# Reading a minibinder's interface with a DjlA domain

The target is a co-chaperone DjlA N-terminal domain-containing protein from Myxococcota: MDLEIGRDTLVALAAVVWADGEMAPEEAQGIRMAAQQLGLQQGDLSAVESAIAQRITLDHVETIRMNRLTRLFTYAAAGWVVGLKGHVDAKEQEALRLLGDRLGLSNVARERAERAVQSVGSASAGAFDLMALRSKLSAGLSQVGLE

The starting binder has 63 residues: SELDKEEKDFEAILRFLHRMAMNAPSGESGIAMKLIEIGVQLTVWELLDVREAKREAEKAENN

The two are predicted to dock like this:
Amino acid sequence: MDLEIGRDTLVALAAVVWADGEMAPEEAQGIRMAAQQLGLQQGDLSAVESAIAQRITLDHVETIRMNRLTRLFTYAAAGWVVGLKGHVDAKEQEALRLLGDRLGLSNVARERAERAVQSVGSASAGAFDLMALRSKLSAGLSQVGLE
Amino acid sequence: SELDKEEKDFEAILRFLHRMAMNAPSGESGIAMKLIEIGVQLTVWELLDVREAKREAEKAENN
């Protein structure tokens, strides 16, 4: 069982962002850069680029092959990404709820995902604190006995 | 066992995410790094759940 942060997750993020009919430049750039940083192959990169270039909906998101961890991550990541512009409108909130339904997530699972989003804080589009990230990763590894 | 395999898979995922964060370019993609941070947090919690399930299974076998 693997966590797949890949094409389907990033397409789902795009679908939620498109919920109000707009894709903000910050959101598009974030999804594009995540696809590149995760090392998606050219075909998967093209699919993600298409999803940020033209509006898609949750009906285009394939979820049946996502394992539980991938479903949790996709929901959490979508919730975090829609906040990048500084606010989340009602259509994005509804799309996130519908995404949770489509992923088959219980209210308890959604609460866990939301707590993970809270633990990383709101988007700091300008400033990235690499030392804070590495410290959090080290604490997480230590918590589970991996160093 | 199934739980042993899940535990090893989650540990491998954590090591992979850790390697990605250590190789991250400074200042270029805070969004990607925040997504990694979310992934780490969720994977830690799922791993702890698997380890709790293993403890409960061992108690049932010893009972």
């Amino acid at each position: 069982m693997d966590l797949e942060i890949g094409r389907d997750t990033l397409v789902a993020l795009a679908a939620v962002v498109w919920a109000d009919g707009e894709m903000a430049p910050e959101e598009a750039q974030g999804i594009r850069m995540a696809a590149q940083q995760l090392g998606l192959q050219q075909g998967d990169l093209s699919a993600v680029e298409s999803a940020i270039a033209q509006r898609i909906t949750l009906d285009h998101v394939e979820t049946i092959r996502m394992n539980r961890l991938t479903r949790l991550f996709t929901y959490a990541a979508a919730g975090w990404v829609v906040g990048l512009k500084g606010h989340v409108d009602a259509k994005e909130q509804e799309a996130l709820r519908l995404l949770g339904d489509r992923l088959g997530l219980s209210n308890v699972a959604r609460e866990r995902a939301e707590r993970a989003v809270q633990s990383v804080g709101s988007a700091s589009a300008g400033a990235f604190d690499l030392m804070a990230l590495r410290s959090k990763l080290s604490a997480g590894l230590s918590q589970v006995g991996l160093e | 066992s199934e739980l042993d395999k899940e535990e090893k898979d989650f540990e491998a995922i954590l090591r992979f995410l850790h390697r990605m964060a250590m190789n991250a370019p400074s200042g270029e993609s805070g969004i990607a790094m925040k997504l990694i941070e979310i992934g780490v947090q969720l994977t830690v919690w799922e791993l702890l759940d698997v380890r709790e399930a293993k403890r409960e299974a061992e108690k049932a076998e010893n009972n």

The binder presents two helices joined by a loop. Its first helix lies against target Leu3, Leu69, Arg134, Leu141 and Leu146. Its second crosses a largely nonpolar surface that includes target Phe73, Trp80, Ala116, Val120 and Leu137, bordered by the positive charges of Arg68, Arg112 and Lys136.

All structures here are computed, so every effect on binding is a prediction rather than a measurement. Each candidate mutates the baseline, the best binder so far, and is compared with it.

## Asp9Glu

Problem: What happens when an acidic side chain in the first helix grows by one carbon?

Solution: Asp9Glu is predicted to be neutral. Glutamate adds packing against target Asp2 but, like aspartate, places a negative charge beside another. The baseline keeps Asp9.

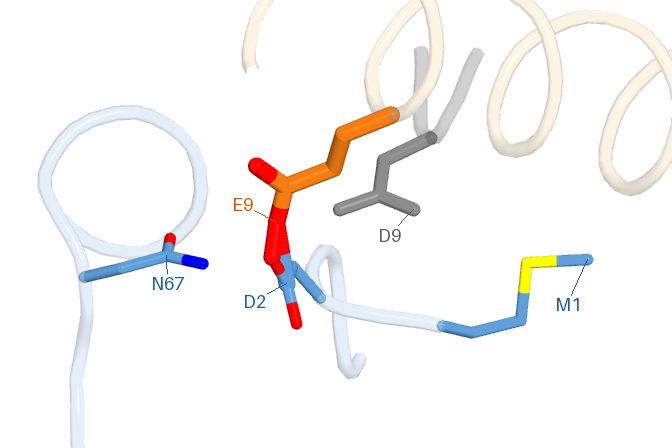
Asp9Glu, with the old side chain in gray, the new one in orange, and target Met1, Asp2 and Asn67 in blue. Here and below, any dashes link polar atoms that lie close in one sampled model; only those that persist from model to model count as bonds in the text.

## Glu46Pro

Problem: How does the second helix respond to proline in place of Glu46?

Solution: The mutation is predicted to be harmless. Salt bridges to target Arg68 and Arg112 disappear, along with packing against Leu72, and proline finds no lasting partner. Binder Thr43 and Trp45 also lose contacts. These losses do not explain the tolerance, though they suggest the bridges are dispensable. Glu46 stays.

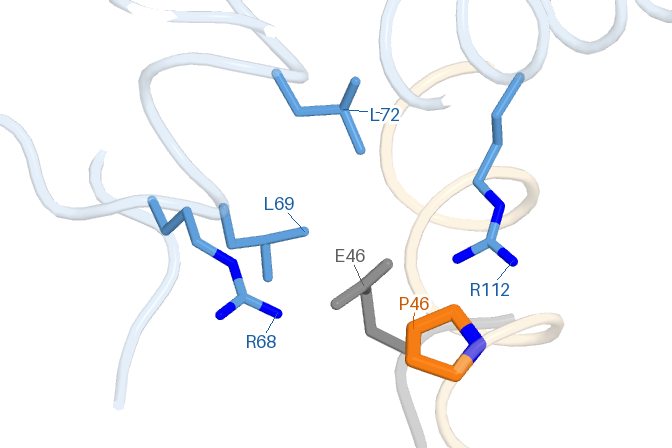
Glu46Pro with target Arg68, Leu69, Leu72 and Arg112.

## Gln41Ile

Problem: Midway along the second helix, what does exchanging an amide for a branched hydrocarbon do?

Solution: Gln41Ile is predicted to be beneficial and enters the baseline. Both side chains rest against target Ala116. Isoleucine may suit that nonpolar neighbor in this design, but the unchanged contact leaves the cause uncertain.

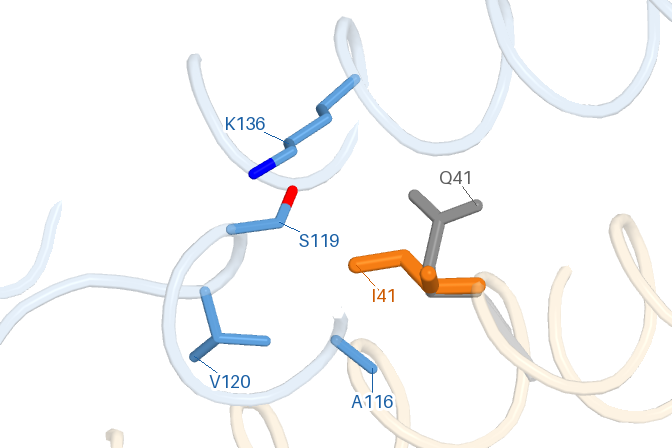
Gln41Ile with target Ala116, Ser119, Val120 and Lys136.

## Leu42Tyr

Problem: What follows if the next residue, Leu42, becomes tyrosine?

Solution: This candidate is predicted to be strongly deleterious. Leucine nestles among target Leu72, Phe73, Arg112 and Ala116, whereas the tyrosine variant cannot be placed reliably on the target. A large ring with a polar tip may fit poorly there. Leu42 remains.

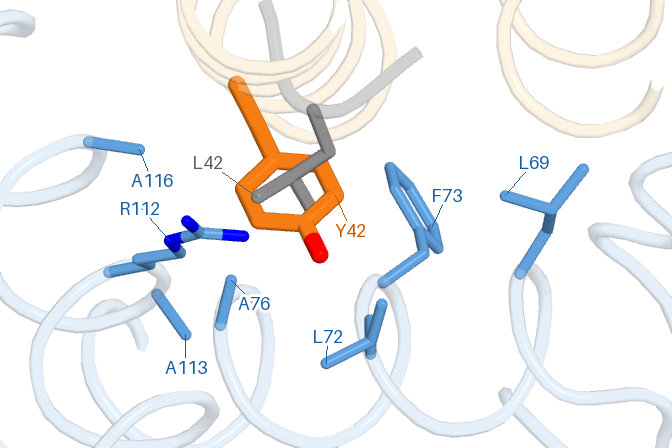
Leu42Tyr amid target residues including Leu72, Phe73, Arg112 and Ala116.

## Leu47Ile

Problem: Does it matter if Leu47, farther along the second helix, becomes its isomer isoleucine?

Solution: The swap is predicted to be very harmful and is dropped. Leucine touches target Val144, but with isoleucine the binder's placement becomes uncertain. Branching nearer the backbone could disturb packing or the helix, although the original contact hardly accounts for so large an effect.

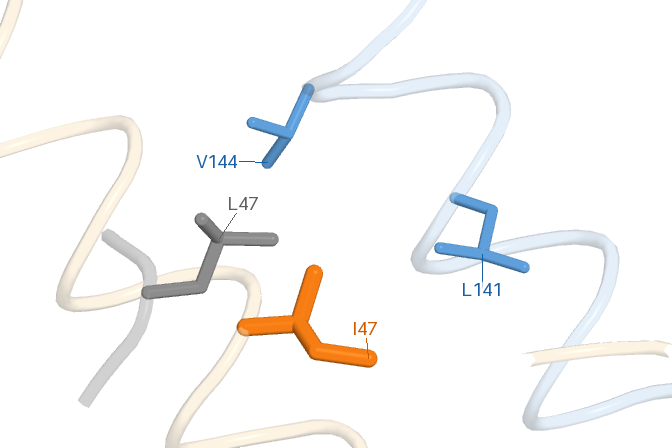
Leu47Ile beside target Leu141 and Val144.

## Met22Gln

Problem: Near the end of the first helix, how does glutamine compare with methionine?

Solution: Met22Gln is predicted to be deleterious, so Met22 stays. The backbone hydrogen bond to target Arg134 survives, but packing against that residue is lost. Methionine plausibly suits the hydrocarbon part of arginine better. New contacts from binder Ile13 to target Leu69 and binder Val44 to target Gly140 apparently do not compensate.

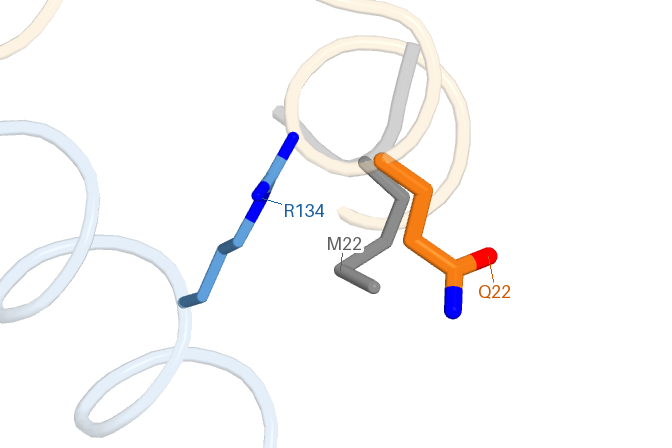
Met22Gln beside target Arg134.

## Val40Phe

Problem: What comes of replacing the small Val40 in the second helix with phenylalanine?

Solution: Val40Phe is predicted to be strongly beneficial and is carried forward. Valine reaches only target Leu137, while the ring also covers Gly140 and Leu141. Glycine has no side chain, so it probably leaves a hollow that the ring can fill. Elsewhere, binder His18, Met20 and Ala24 gain contacts with target Ser138, Leu38 and Leu130, respectively, while binder Leu48 leaves target Val144.

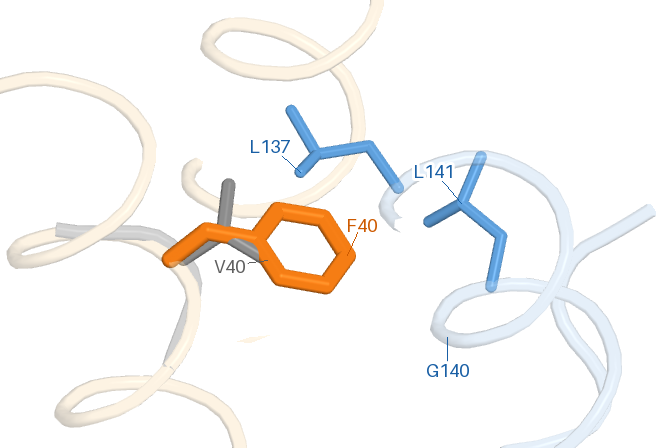
Val40Phe with target Leu137, Gly140 and Leu141.

## Ser29Val and Arg51Val

Problem: Suppose valine replaces both Ser29 in the loop and Arg51 in the second helix. What then?

Solution: The pair is predicted to be severely harmful and is set aside. Serine only grazes target Met33, Gln37 and Phe128, while arginine lies against target Val144 and hydrogen bonds to its backbone. The variant has no dependable bound arrangement. Valine's side chain cannot make that bond, but neither mutation is tested alone, so the blame cannot be assigned.

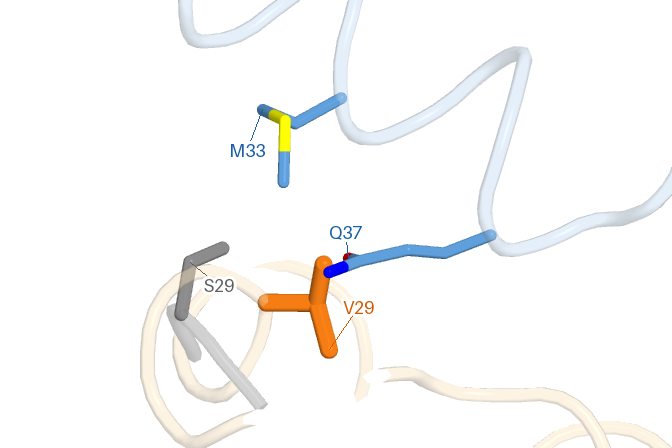
Ser29Val, with the variant superimposed on the earlier design's pose, near target Met33 and Gln37.

## Ile41Gln

Problem: With Phe40 now present, what does returning position 41 to glutamine do?

Solution: The reversal is predicted to be neutral, and Ile41 stays. Contact with target Ala116 persists, binder Thr43 gains target Leu69, and binder Phe10 loses target Met1. Isoleucine's earlier advantage seems to depend on the surrounding sequence.

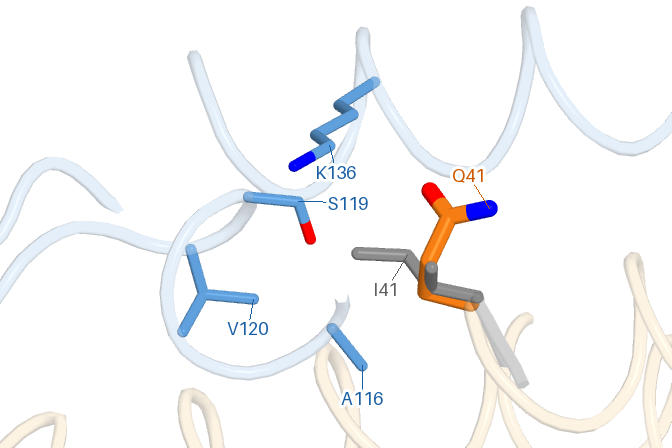
Ile41Gln with target Ala116, Ser119, Val120 and Lys136.

## Ala32Leu

Problem: How does a larger nonpolar side chain fare early in the second helix?

Solution: A neutral effect is predicted for Ala32Leu, leaving the baseline unchanged. Alanine touches target Ala34 and Gln37, while leucine touches Gln37 and Leu38. Binder Met20 loses target Leu38, so packing seems to be traded with little net gain.

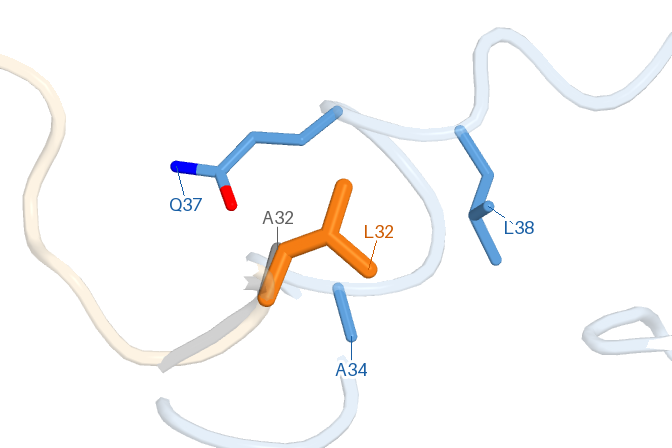
Ala32Leu with target Ala34, Gln37 and Leu38.

## Trp45Phe

Problem: What does a smaller aromatic ring do at position 45 of the second helix?

Solution: Trp45Phe is predicted to be harmless, but is not adopted. Tryptophan spans target Arg112, Arg115 and Ala116, and phenylalanine keeps only Arg112. Binder Leu42 and Glu46 also let go of that arginine, and binder Met20 of target Leu38. The larger ring's reach appears inessential.

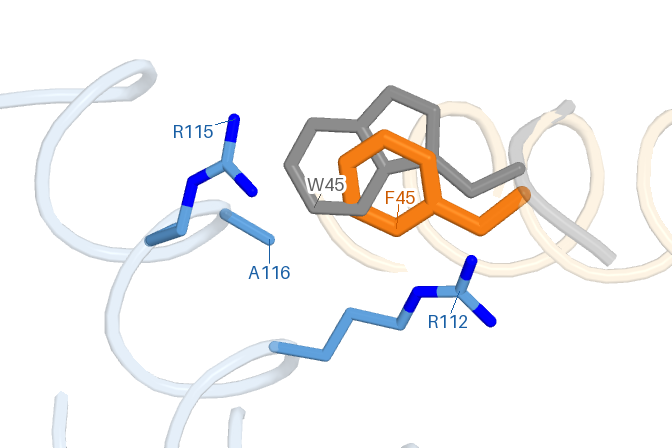
Trp45Phe with target Arg112, Arg115 and Ala116.

## Phe40Met

Problem: How does a flexible nonpolar chain compare with the ring at position 40?

Solution: Phe40Met is predicted to be strongly deleterious, so Phe40 stays. Like valine before it, methionine touches target Leu137 but misses Gly140 and Leu141. Binder Phe10, His18 and Ala24 also lose contacts, though Leu48 regains target Val144. Together, the variants suggest that this patch favors the ring's breadth over nonpolar character alone.

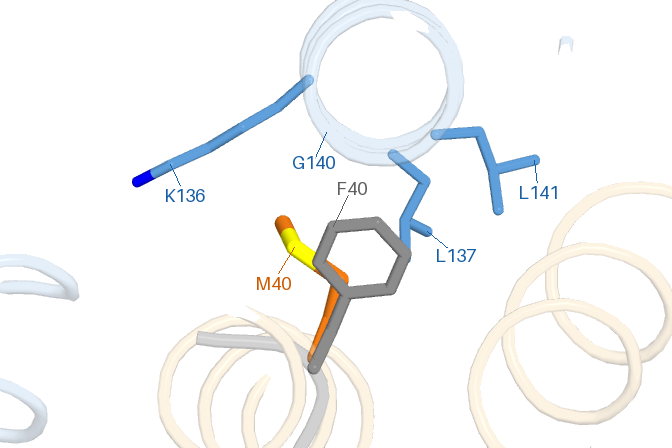
Phe40Met with target Lys136, Leu137, Gly140 and Leu141.

## Ala24Leu and Ala32Leu

Problem: What happens when Ala32Leu is paired with Ala24Leu in the loop?

Solution: Together they are predicted to be helpful, and both join the baseline. Leu24 keeps alanine's contact with target Leu130 and its backbone hydrogen bond to Arg134. Binder Leu32 adds target Leu38 while retaining Ala34 and Gln37. Binder Ala21 gains target Leu133, while binder Met20 and Leu35 lose target Leu38 and Trp80, respectively. Since Ala32Leu alone is neutral, Leu24 seems to matter, either by itself or in partnership.

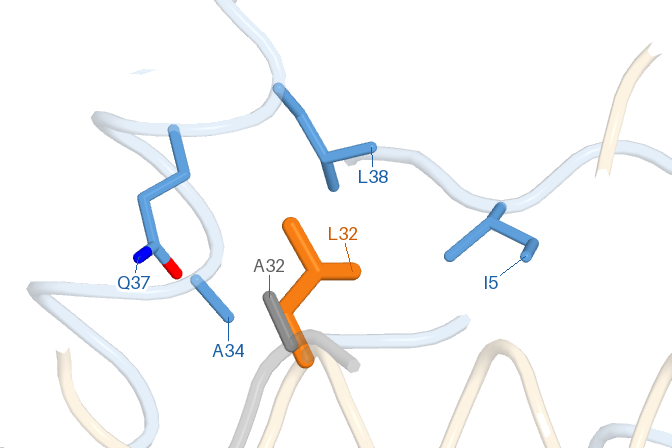
Ala32Leu with target Ile5, Ala34, Gln37 and Leu38.

## Leu42Phe and Leu47Ile

Problem: How does the second helix fare with phenylalanine at 42 and isoleucine at 47?

Solution: This combination is predicted to be very harmful, and both leucines stay. Phe42 keeps target Leu72, Phe73 and Ala116 and adds Ala76, Arg112 and Ala113, which may reflect crowding. Binder Ile47 loses target Val144, and binder Glu46 loses its bridge to target Arg112, though binder Leu14 gains target Leu141. Leu47Ile alone is very harmful on an earlier baseline, so the ring's share is unclear.

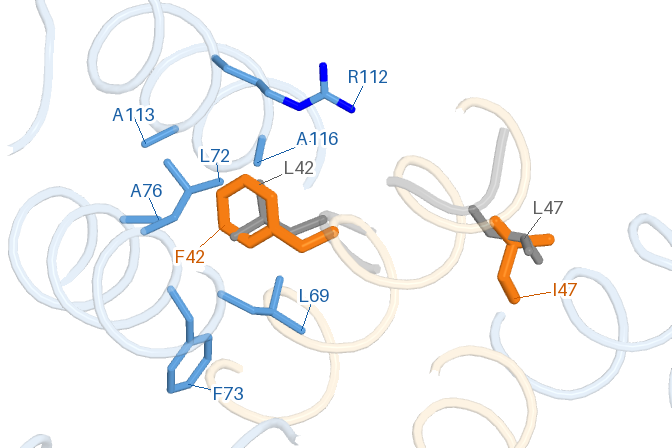
The Leu42Phe and Leu47Ile candidate near target Leu72, Phe73, Ala76, Arg112 and Ala116.

## Trp45Glu

Problem: What if position 45 exchanges its ring for a negative charge?

Solution: Trp45Glu is predicted to be neutral. Glutamate gives up target Arg115 and Ala116 but still touches Arg112, now with a salt bridge. Charge pairing may offset lost packing, or this position may simply contribute little. Trp45 remains.

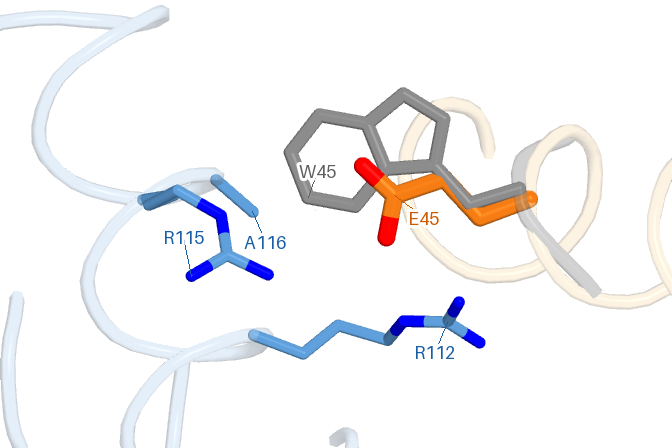
Trp45Glu with target Arg112, Arg115 and Ala116.

## Glu11Ser

Problem: In the first helix, what does small, uncharged serine do in place of Glu11?

Solution: The mutation is predicted to be harmless, without improving on the baseline. Either residue touches target Leu146, a nonpolar side chain that presumably has no use for the charge. Glu11 stays.

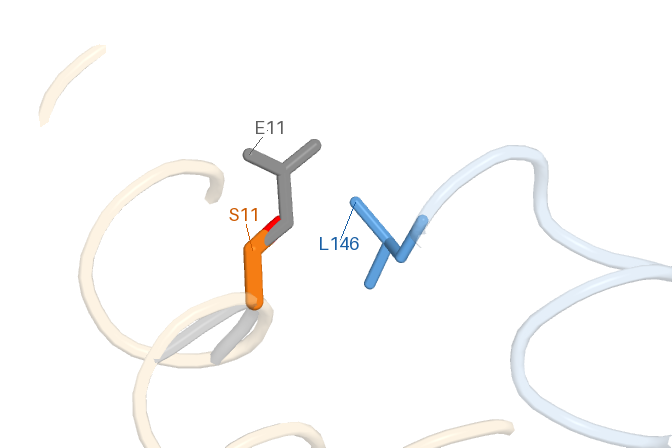
Glu11Ser beside target Leu146.

## Lys34Arg

Problem: Does the kind of positive side chain matter at position 34 of the second helix?

Solution: Lys34Arg is predicted to be neutral, so lysine is kept. Both residues lie against target Trp80, Val120 and Phe128, but arginine lacks the hydrogen bond to Val120's backbone. The shared packing may count for more than that bond.

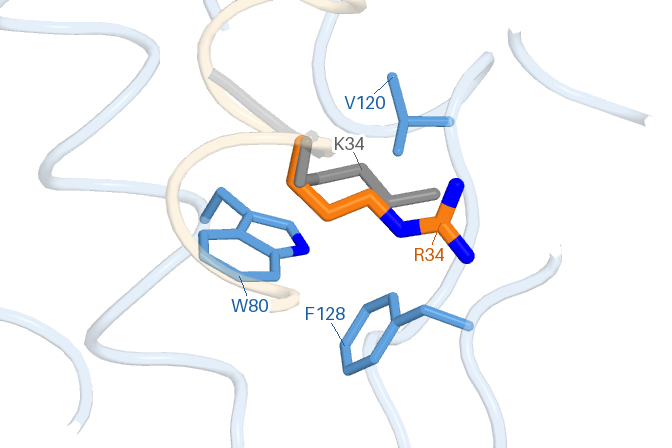
Lys34Arg with target Trp80, Val120 and Phe128.

## Ile13Thr

Problem: What follows when Ile13 in the first helix becomes the smaller, polar threonine?

Solution: The predicted effect is neutral, and Ile13 stays. Packing against target Asp2 and Leu3 gives way to a hydrogen bond with Asp2's backbone, while binder Asp9 comes near that residue's like charge. The gains and losses may roughly cancel.

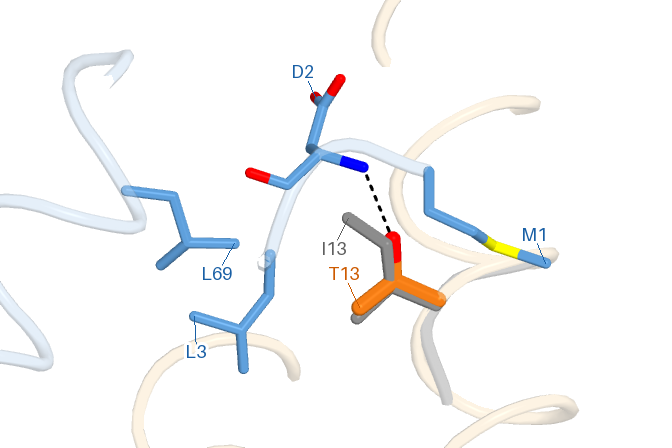
Ile13Thr with target Met1, Asp2, Leu3 and Leu69.

## What this target wants from a binder

The best design overall carries Ala24Leu, Ala32Leu, Val40Phe and Gln41Ile: SELDKEEKDFEAILRFLHRMAMNLPSGESGILMKLIEIGFILTVWELLDVREAKREAEKAENN

Together these mutations are predicted to be strongly beneficial relative to the start, and the interface is modeled with confidence.

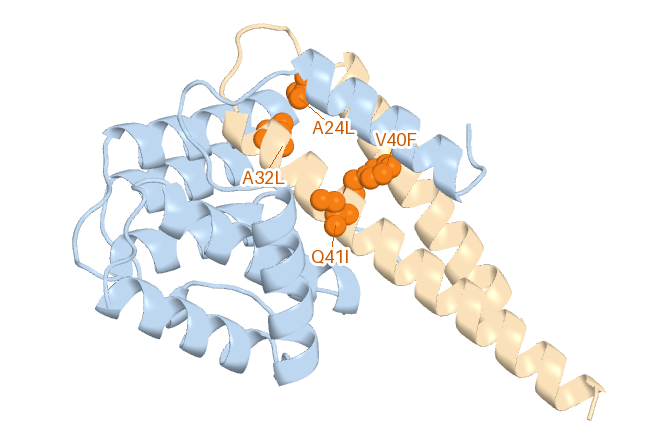
The final complex, with the target in pale blue, the binder in pale orange, and side chains that differ from the start as orange spheres.

The predictions favor a closely fitted nonpolar face on the binder's second helix. The clearest preferences are for phenylalanine at 40, spanning target Leu137, Gly140 and Leu141; leucine at 42, against target Leu72, Phe73 and Ala116; and leucine at 47, against target Val144. They also favor methionine at 22 beside target Arg134, and leucines at 24 and 32 together. Isoleucine at 41 helps before Phe40 arrives but makes little difference afterward.

Binder positions 9, 11, 13, 34, 45 and 46 tolerate the substitutions tried, even where a salt bridge or hydrogen bond is lost. The predictions argue against valine or methionine at 40, tyrosine at 42, isoleucine at 47 with or without phenylalanine at 42, glutamine at 22, and paired valines at 29 and 51. On this target's nonpolar surface, a side chain's shape appears to matter as much as its chemical class.